Editing a small binder against an NTF2 family protein

The target was a nuclear transport factor 2 (NTF2) family protein from Pseudomonadota. Its site combined helical surface with neighboring loops, offering nonpolar side chains, a few charges and exposed backbone.

Target sequence: MTAADNKRIVADVFDGLSRADGRAFFDAMADDIVWIIEGQCRFSRRYEGKAAVQNELAPALFANFATDYRNTADAIIAEGDRVVVLARGEVKTVRGEDYNNSYCFVLRMRDGKIVELREYMDTALAEARLVMGNAD

The starting design was a 92-residue minibinder: SEEDEELMELVEELMEALEEGGVEEKYERLKEFLERMEESEENREVLGIGRRAVHLVEQFRKSDPDSWMAEEYRRFAKAELRKLLEKLERRQ

Co-folded model of the target and the binder:
Amino acid sequence: MTAADNKRIVADVFDGLSRADGRAFFDAMADDIVWIIEGQCRFSRRYEGKAAVQNELAPALFANFATDYRNTADAIIAEGDRVVVLARGEVKTVRGEDYNNSYCFVLRMRDGKIVELREYMDTALAEARLVMGNAD
Amino acid sequence: SEEDEELMELVEELMEALEEGGVEEKYERLKEFLERMEESEENREVLGIGRRAVHLVEQFRKSDPDSWMAEEYRRFAKAELRKLLEKLERRQ
């Protein structure tokens, strides 16, 4: 698949995410996806496999949210098998605070699927707004 | 304990309702049970997981039932309820 094909797939994913609809995103994940949250916050970790994303990362993350989580792409840049997305999140937490993080996602594509997602974001904000695992 | 066994039963009933329907009654019963539990160090972890699960069920209930996001909230809630059962089983 070309870089243009990959860009189109990722643009479709973020079109859904901008409306809090993750269907295209989860369908685009390879079963063996590796999701890497960089930095040093409580969510910073390597999640191996689509099952880990669905059963470990997503439930812990979404338990923090009181409103629809929207993620809007500001820019999508594709070259070779990589797509880079500059994006902004919008959501309120269960404590009534904004968690409007800024993201750089570096995606590696194979056969129209996301096989690696490397996430860079404001870890200071994530630490200030999100909890993980057991309650506070 | 009797309290733990009652909580486990409520959790199992809500998990079944998430598959089969009738979520509203089971959700309210679990929510009320957690609200009555003692805020103790012994209960801290169980209450934390339980509150997250109840919140995820609430998000499921508020979602358009035909939406993909409703299906995801159902899955998230079940994942947390499973964790709660595991914790309760371990402290017996």

The binder's third and fourth helices faced the target's Pro59, Phe62 and Ala63 and their surroundings. Structures and outcomes alike came from computation, not experiment. Each mutant was made from the best design so far, the incumbent, and compared with it.

The first mutant was L56P, in the third helix, where the binder's Leu56 lay against the target's Phe62 and Ala63. This variant was predicted to lose a great deal of affinity, and the model could not place it reliably. Proline probably both disturbed the helix and removed a nonpolar contact.

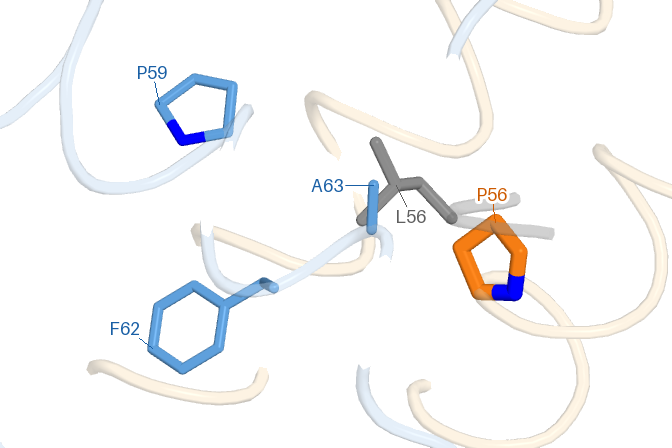
L56P, with the old side chain in gray, the new one in orange, and the target's Pro59, Phe62 and Ala63 in blue. Dashes in these pictures mark polar contacts in a single prediction; some don't hold up in repeat predictions, and the text doesn't count them.

E72T changed a fourth-helix glutamate that grazed the target's Gln54. In the model, the complex seemed more loosely bound. Thr72 found no lasting partner, and the binder's Arg52 moved its backbone hydrogen bond from the target's Gly133 to Met132. Threonine's poor fit in helices may have contributed.

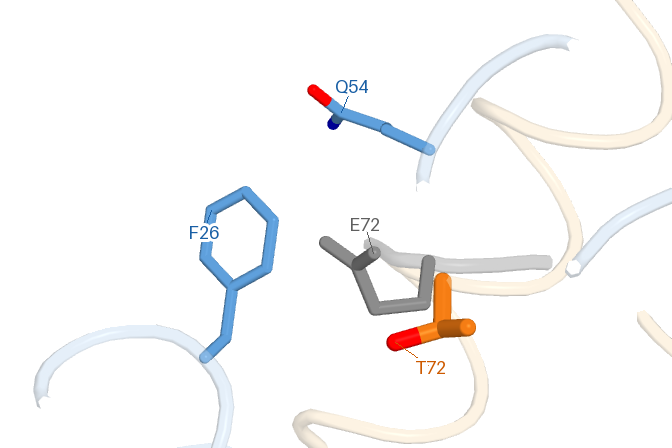
E72T beside the target's Phe26 and Gln54.

Q59R replaced a third-helix glutamine that only brushed the target's Phe65 and Ala66. When it was introduced, predicted binding was greatly improved. Arg59 lay along the target's Ala66 and Thr67, hydrogen-bonded to the Ala66 backbone and formed a salt bridge with Asp68, which also gained a hydrogen bond from the binder's Tyr73. A long, positive side chain apparently suited this acidic loop. The mutant became the incumbent.

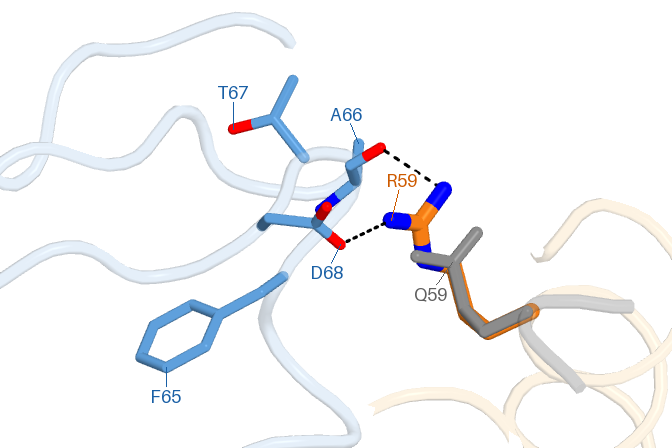
Q59R with the target's Phe65, Ala66, Thr67 and Asp68.

W68R swapped out a fourth-helix tryptophan resting on the target's Asp21, Gly22, Arg23 and Phe26. The variant lost much of its computed affinity. Arg68 touched only the target's Arg23, so the likely cost was a broad ring contact traded for two positive charges side by side.

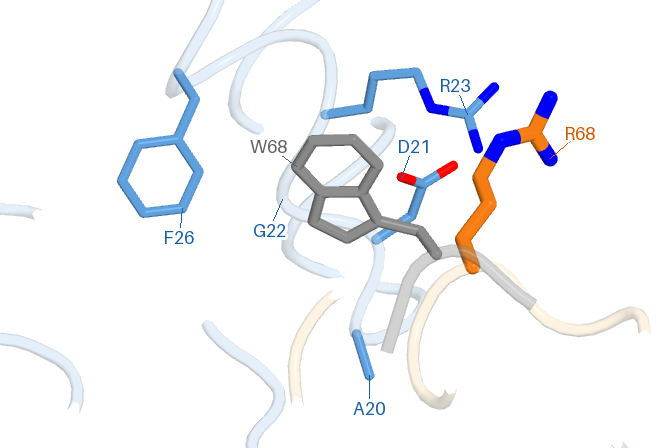
W68R near the target's Asp21, Gly22, Arg23 and Phe26.

H55F altered a third-helix histidine that touched the target's Ala63 and Val94 and hydrogen-bonded to the Phe65 backbone. The modelled complex seemed far more loosely bound. Phe55 kept both nonpolar contacts, but its ring could not form the hydrogen bond, and several other binder contacts slipped. That polar link may have helped seat the helix.

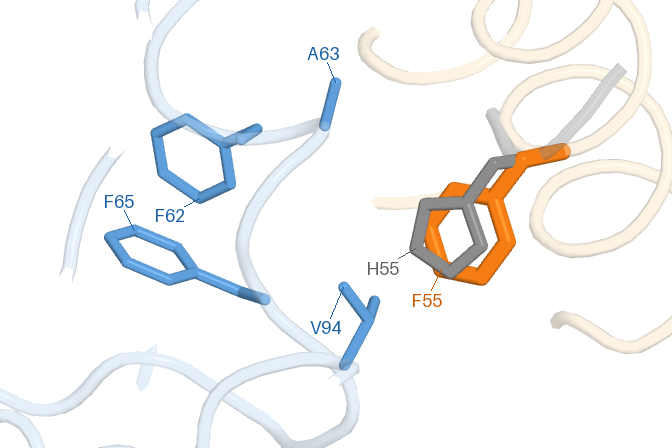
H55F among the target's Phe62, Ala63, Phe65 and Val94.

W68Y returned to the tryptophan covering the target's Asp21, Gly22, Arg23 and Phe26. Binding was predicted to improve. Tyr68 retained all but Asp21, while the binder's Met69 left the target's Phe62. An uncharged aromatic ring evidently suited the patch, though the contacts did not reveal why tyrosine beat tryptophan. The incumbent now carried Q59R and W68Y.

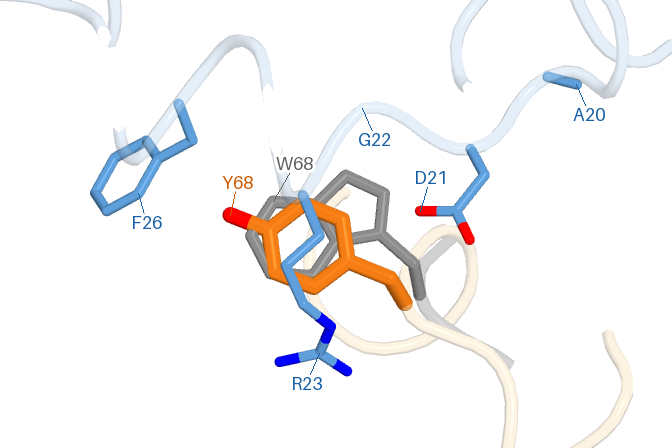
W68Y near the target's Asp21, Gly22, Arg23 and Phe26.

The next mutant combined E45S, Y73M and E80D. The binder's Glu45 had skimmed the target's Asn134, Tyr73 had hydrogen-bonded to Asp68, and Glu80 had leaned on Pro59. The variant was predicted to lose affinity. Ser45 bonded to the target's Asp136, Met73 gave up Asp68 for Phe62, and the shorter Asp80 scarcely reached Pro59. Either of the latter two could have hurt, but this mutant could not separate the edits.

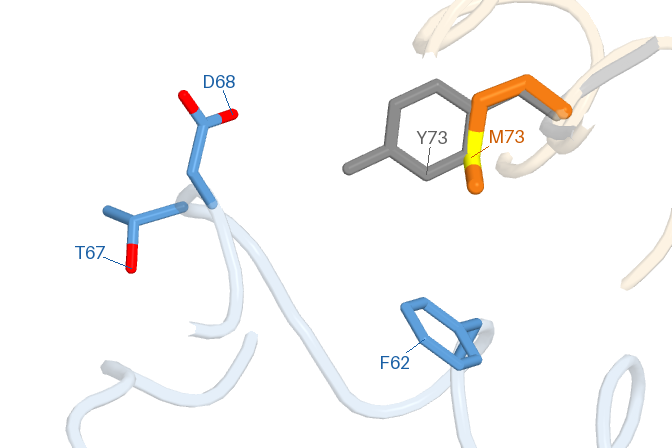
Y73M with the target's Phe62, Thr67 and Asp68.

E72Q removed the charge from the binder's Glu72, now just within reach of the target's Gly22. The computed complex seemed looser. Like threonine, glutamine made no stable contact. Since glutamine sits well in helices, losing the charge may have mattered in both cases, but the contacts offered no clear explanation.

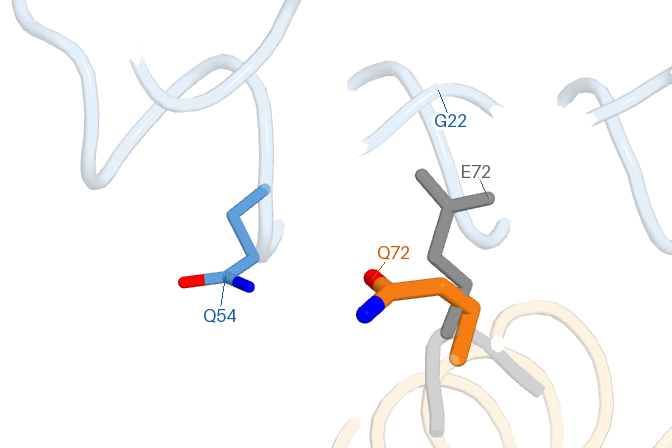
E72Q beside the target's Gly22 and Gln54.

A79G trimmed a fourth-helix alanine that sat against the target's Asn55. Predicted binding was sharply weakened. Gly79 had no dependable contact with the target. The missing methyl group probably left a gap, and glycine may also have loosened the helix.

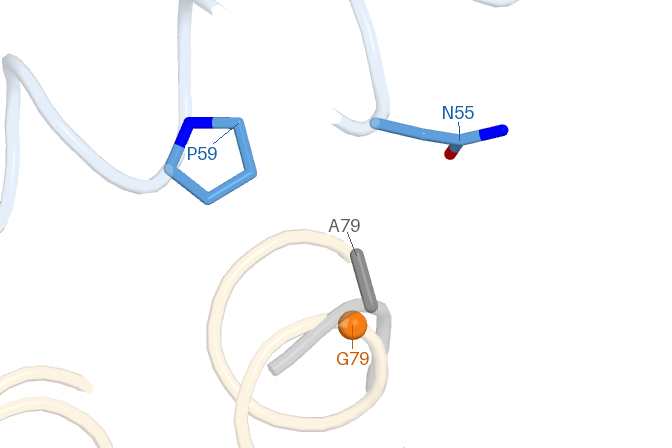
A79G opposite the target's Asn55 and Pro59.

H55F was then tried in the incumbent containing Tyr68, where His55 still touched the target's Ala63 and Val94 and bonded to the Phe65 backbone. The variant again lost much of its predicted affinity. Phe55 kept only Val94. The missing hydrogen bond was common to both attempts, strengthening the case for its importance.

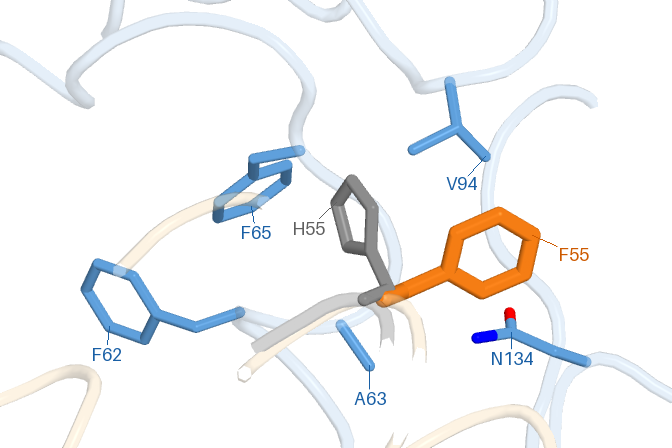
H55F with the target's Phe62, Ala63, Phe65, Val94 and Asn134.

A79Q enlarged the binder alanine next to the target's Asn55. In the prediction, the complex seemed much more loosely bound. Gln79 reached both Asn55 and Pro59, but the binder's Leu56 lost touch with that proline. Taken with the glycine result, this suggested a snug space that fitted a methyl group.

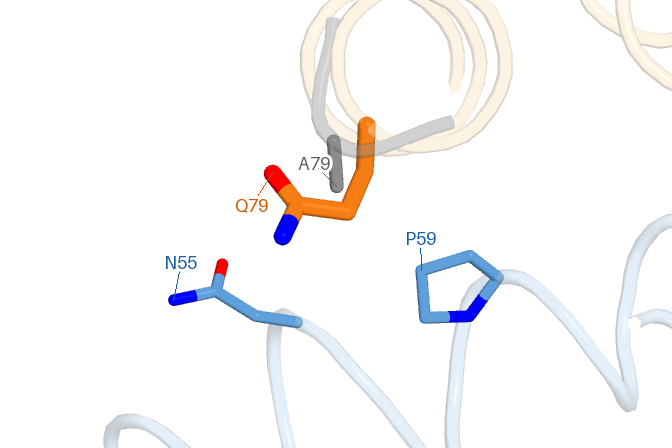
A79Q opposite the target's Asn55 and Pro59.

R59E reversed the charge of the binder arginine that held the target's Ala66, Thr67 and Asp68. Modelled binding was greatly weakened. Glu59 merely grazed the target's Phe65 and Ala66, and the binder's Tyr73 also let go of Asp68. Repulsion had presumably replaced the salt bridge.

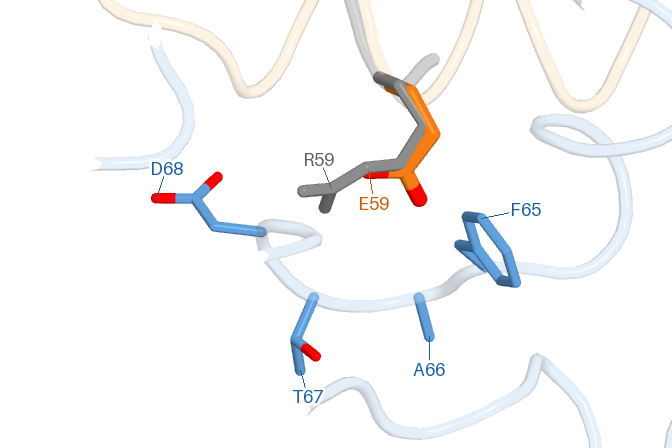
R59E with the target's Phe65, Ala66, Thr67 and Asp68.

L56V shortened the binder leucine nestled among the target's Pro59, Phe62 and Ala63. The computed affinity fell steeply. Val56 hardly reached Phe62 and Ala63, the binder shifted on the target, and its His55 lost the backbone hydrogen bond. Valine was nonpolar but apparently too short to hold the arrangement.

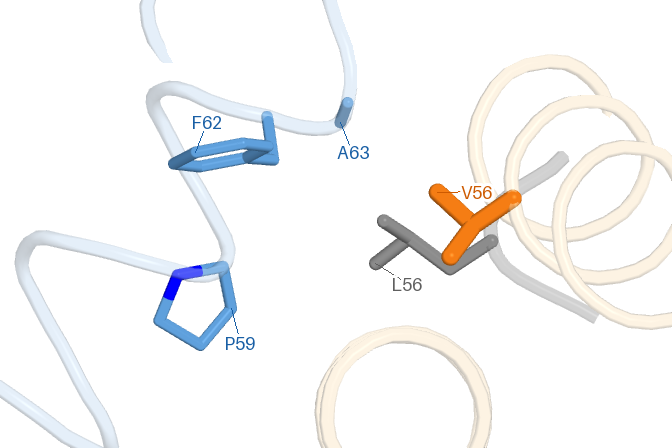
L56V facing the target's Pro59, Phe62 and Ala63.

E45S was tried alone, at the third-helix glutamate that skimmed the target's Asn134. The modelled complex seemed about as tightly bound, and the incumbent stayed. Ser45 made only glancing contact with the target's Asn134 and Ala135. This pointed to Y73M, E80D or the combination as the source of the earlier loss.

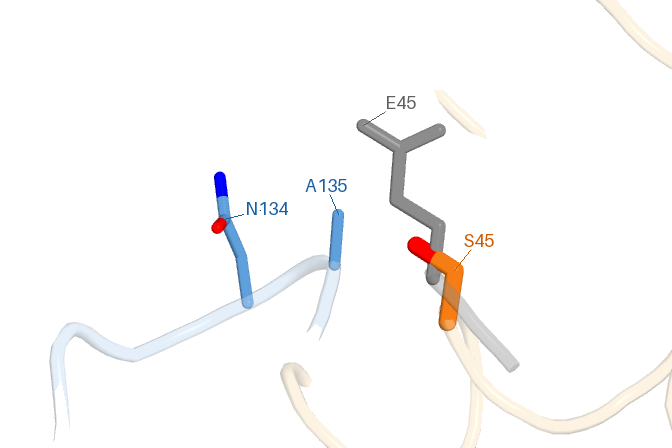
E45S beside the target's Asn134 and Ala135.

R59Y put a ring in place of the binder arginine that lay along the target's Ala66 and Thr67 and paired with Asp68. Binding was predicted to be far weaker. Tyr59 still touched Ala66 and Thr67, and hydrogen-bonded to both the backbone and side chain of Asp68. Neutral hydrogen bonds seemingly could not replace the positive charge.

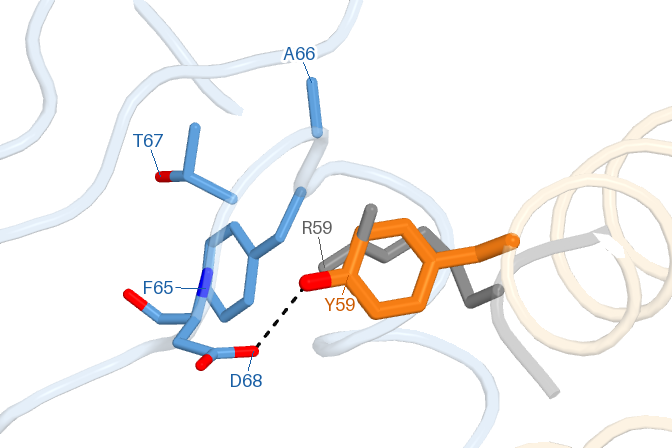
R59Y with the target's Phe65, Ala66, Thr67 and Asp68.

R44L changed a third-helix arginine at the fringe of the target's Asn134. The variant roughly kept its predicted affinity and was not carried forward. Leu44 settled against the target's Ala135, a contact perhaps too peripheral to matter.

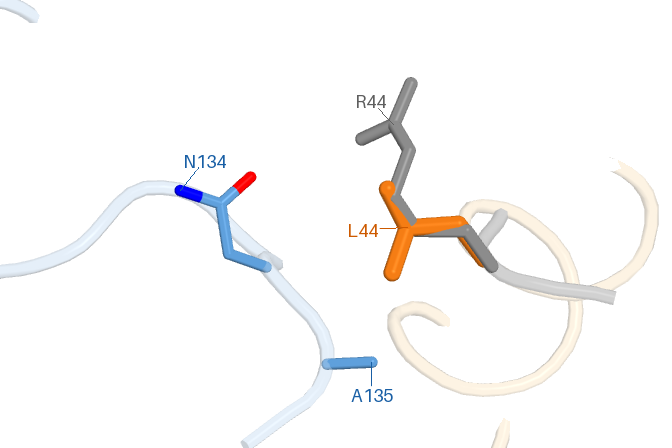
R44L beside the target's Asn134 and Ala135.

L56A cut the binder's Leu56, which touched the target's Pro59, Phe62 and Ala63, down to a methyl group. The computed complex seemed far looser. Ala56 held no consistent contact, and the binder's His55, Ala79 and Glu80 each lost one. Because alanine favors helices, lost nonpolar bulk was the likeliest shared cost of the three substitutions here.

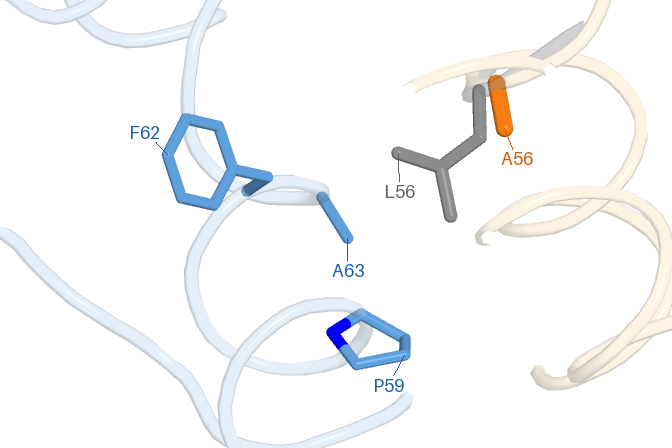
L56A facing the target's Pro59, Phe62 and Ala63.

Another mutant combined S63K, F76W and E80L. The binder's Ser63, in a loop, had no regular partner; in the fourth helix, Phe76 covered the target's Ala58, Pro59 and Phe62, and Glu80 met Pro59. Together, the edits improved predicted binding. Lys63 added a salt bridge to the target's Asp68, which lost its bond to the binder's Tyr73, while Trp76 and Leu80 kept their predecessors' partners. Extra positive charge and fuller nonpolar cover were plausible reasons, though no edit was tested alone. This mutant became the incumbent.

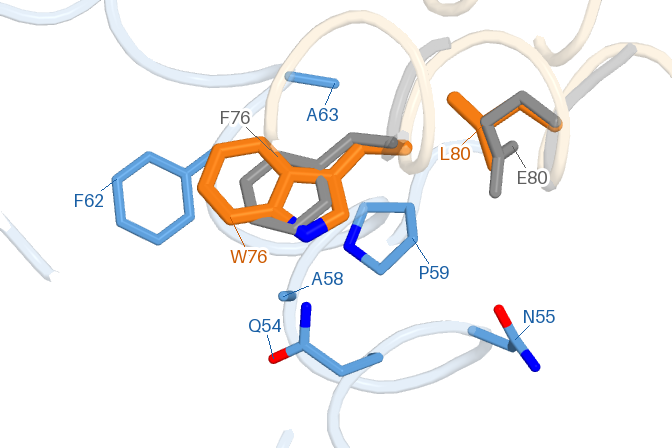
F76W and E80L with the target's Asn55, Ala58, Pro59, Phe62 and Ala63.

That design was the best overall, carrying Q59R, S63K, W68Y, F76W and E80L. It had a confidently modelled interface and was predicted to bind far better than the start.

Final sequence: SEEDEELMELVEELMEALEEGGVEEKYERLKEFLERMEESEENREVLGIGRRAVHLVERFRKKDPDSYMAEEYRRWAKALLRKLLEKLERRQ

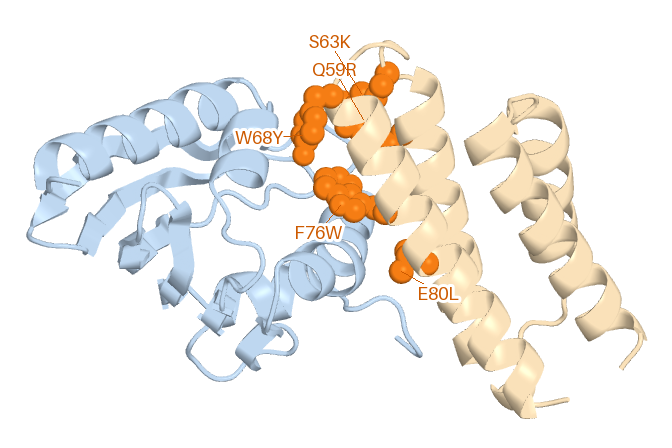
The whole final complex, with the target in pale blue, the binder in pale orange and side chains that differ from the start as orange spheres.

For this target, the predictions favored nonpolar cover over its Pro59, Phe62 and Ala63, with polar anchors nearby. On the binder, that meant leucine at 56, alanine at 79 beside the target's Asn55, and histidine at 55 bonding to the target's Phe65 backbone. Binder position 59 called for arginine facing the target's Asp68, and position 68 for an aromatic ring, preferably tyrosine, over the target's Gly22, Arg23 and Phe26. The binder's Lys63, Trp76 and Leu80 were favored as a set, while positions 44 and 45 tolerated the single edits tried.

The predictions argued against shrinking the binder's Leu56, resizing Ala79, removing the hydrogen bond at 55 or the positive charge at 59, and placing arginine against the target's Arg23. They also favored keeping the binder's Glu72, although it made little contact.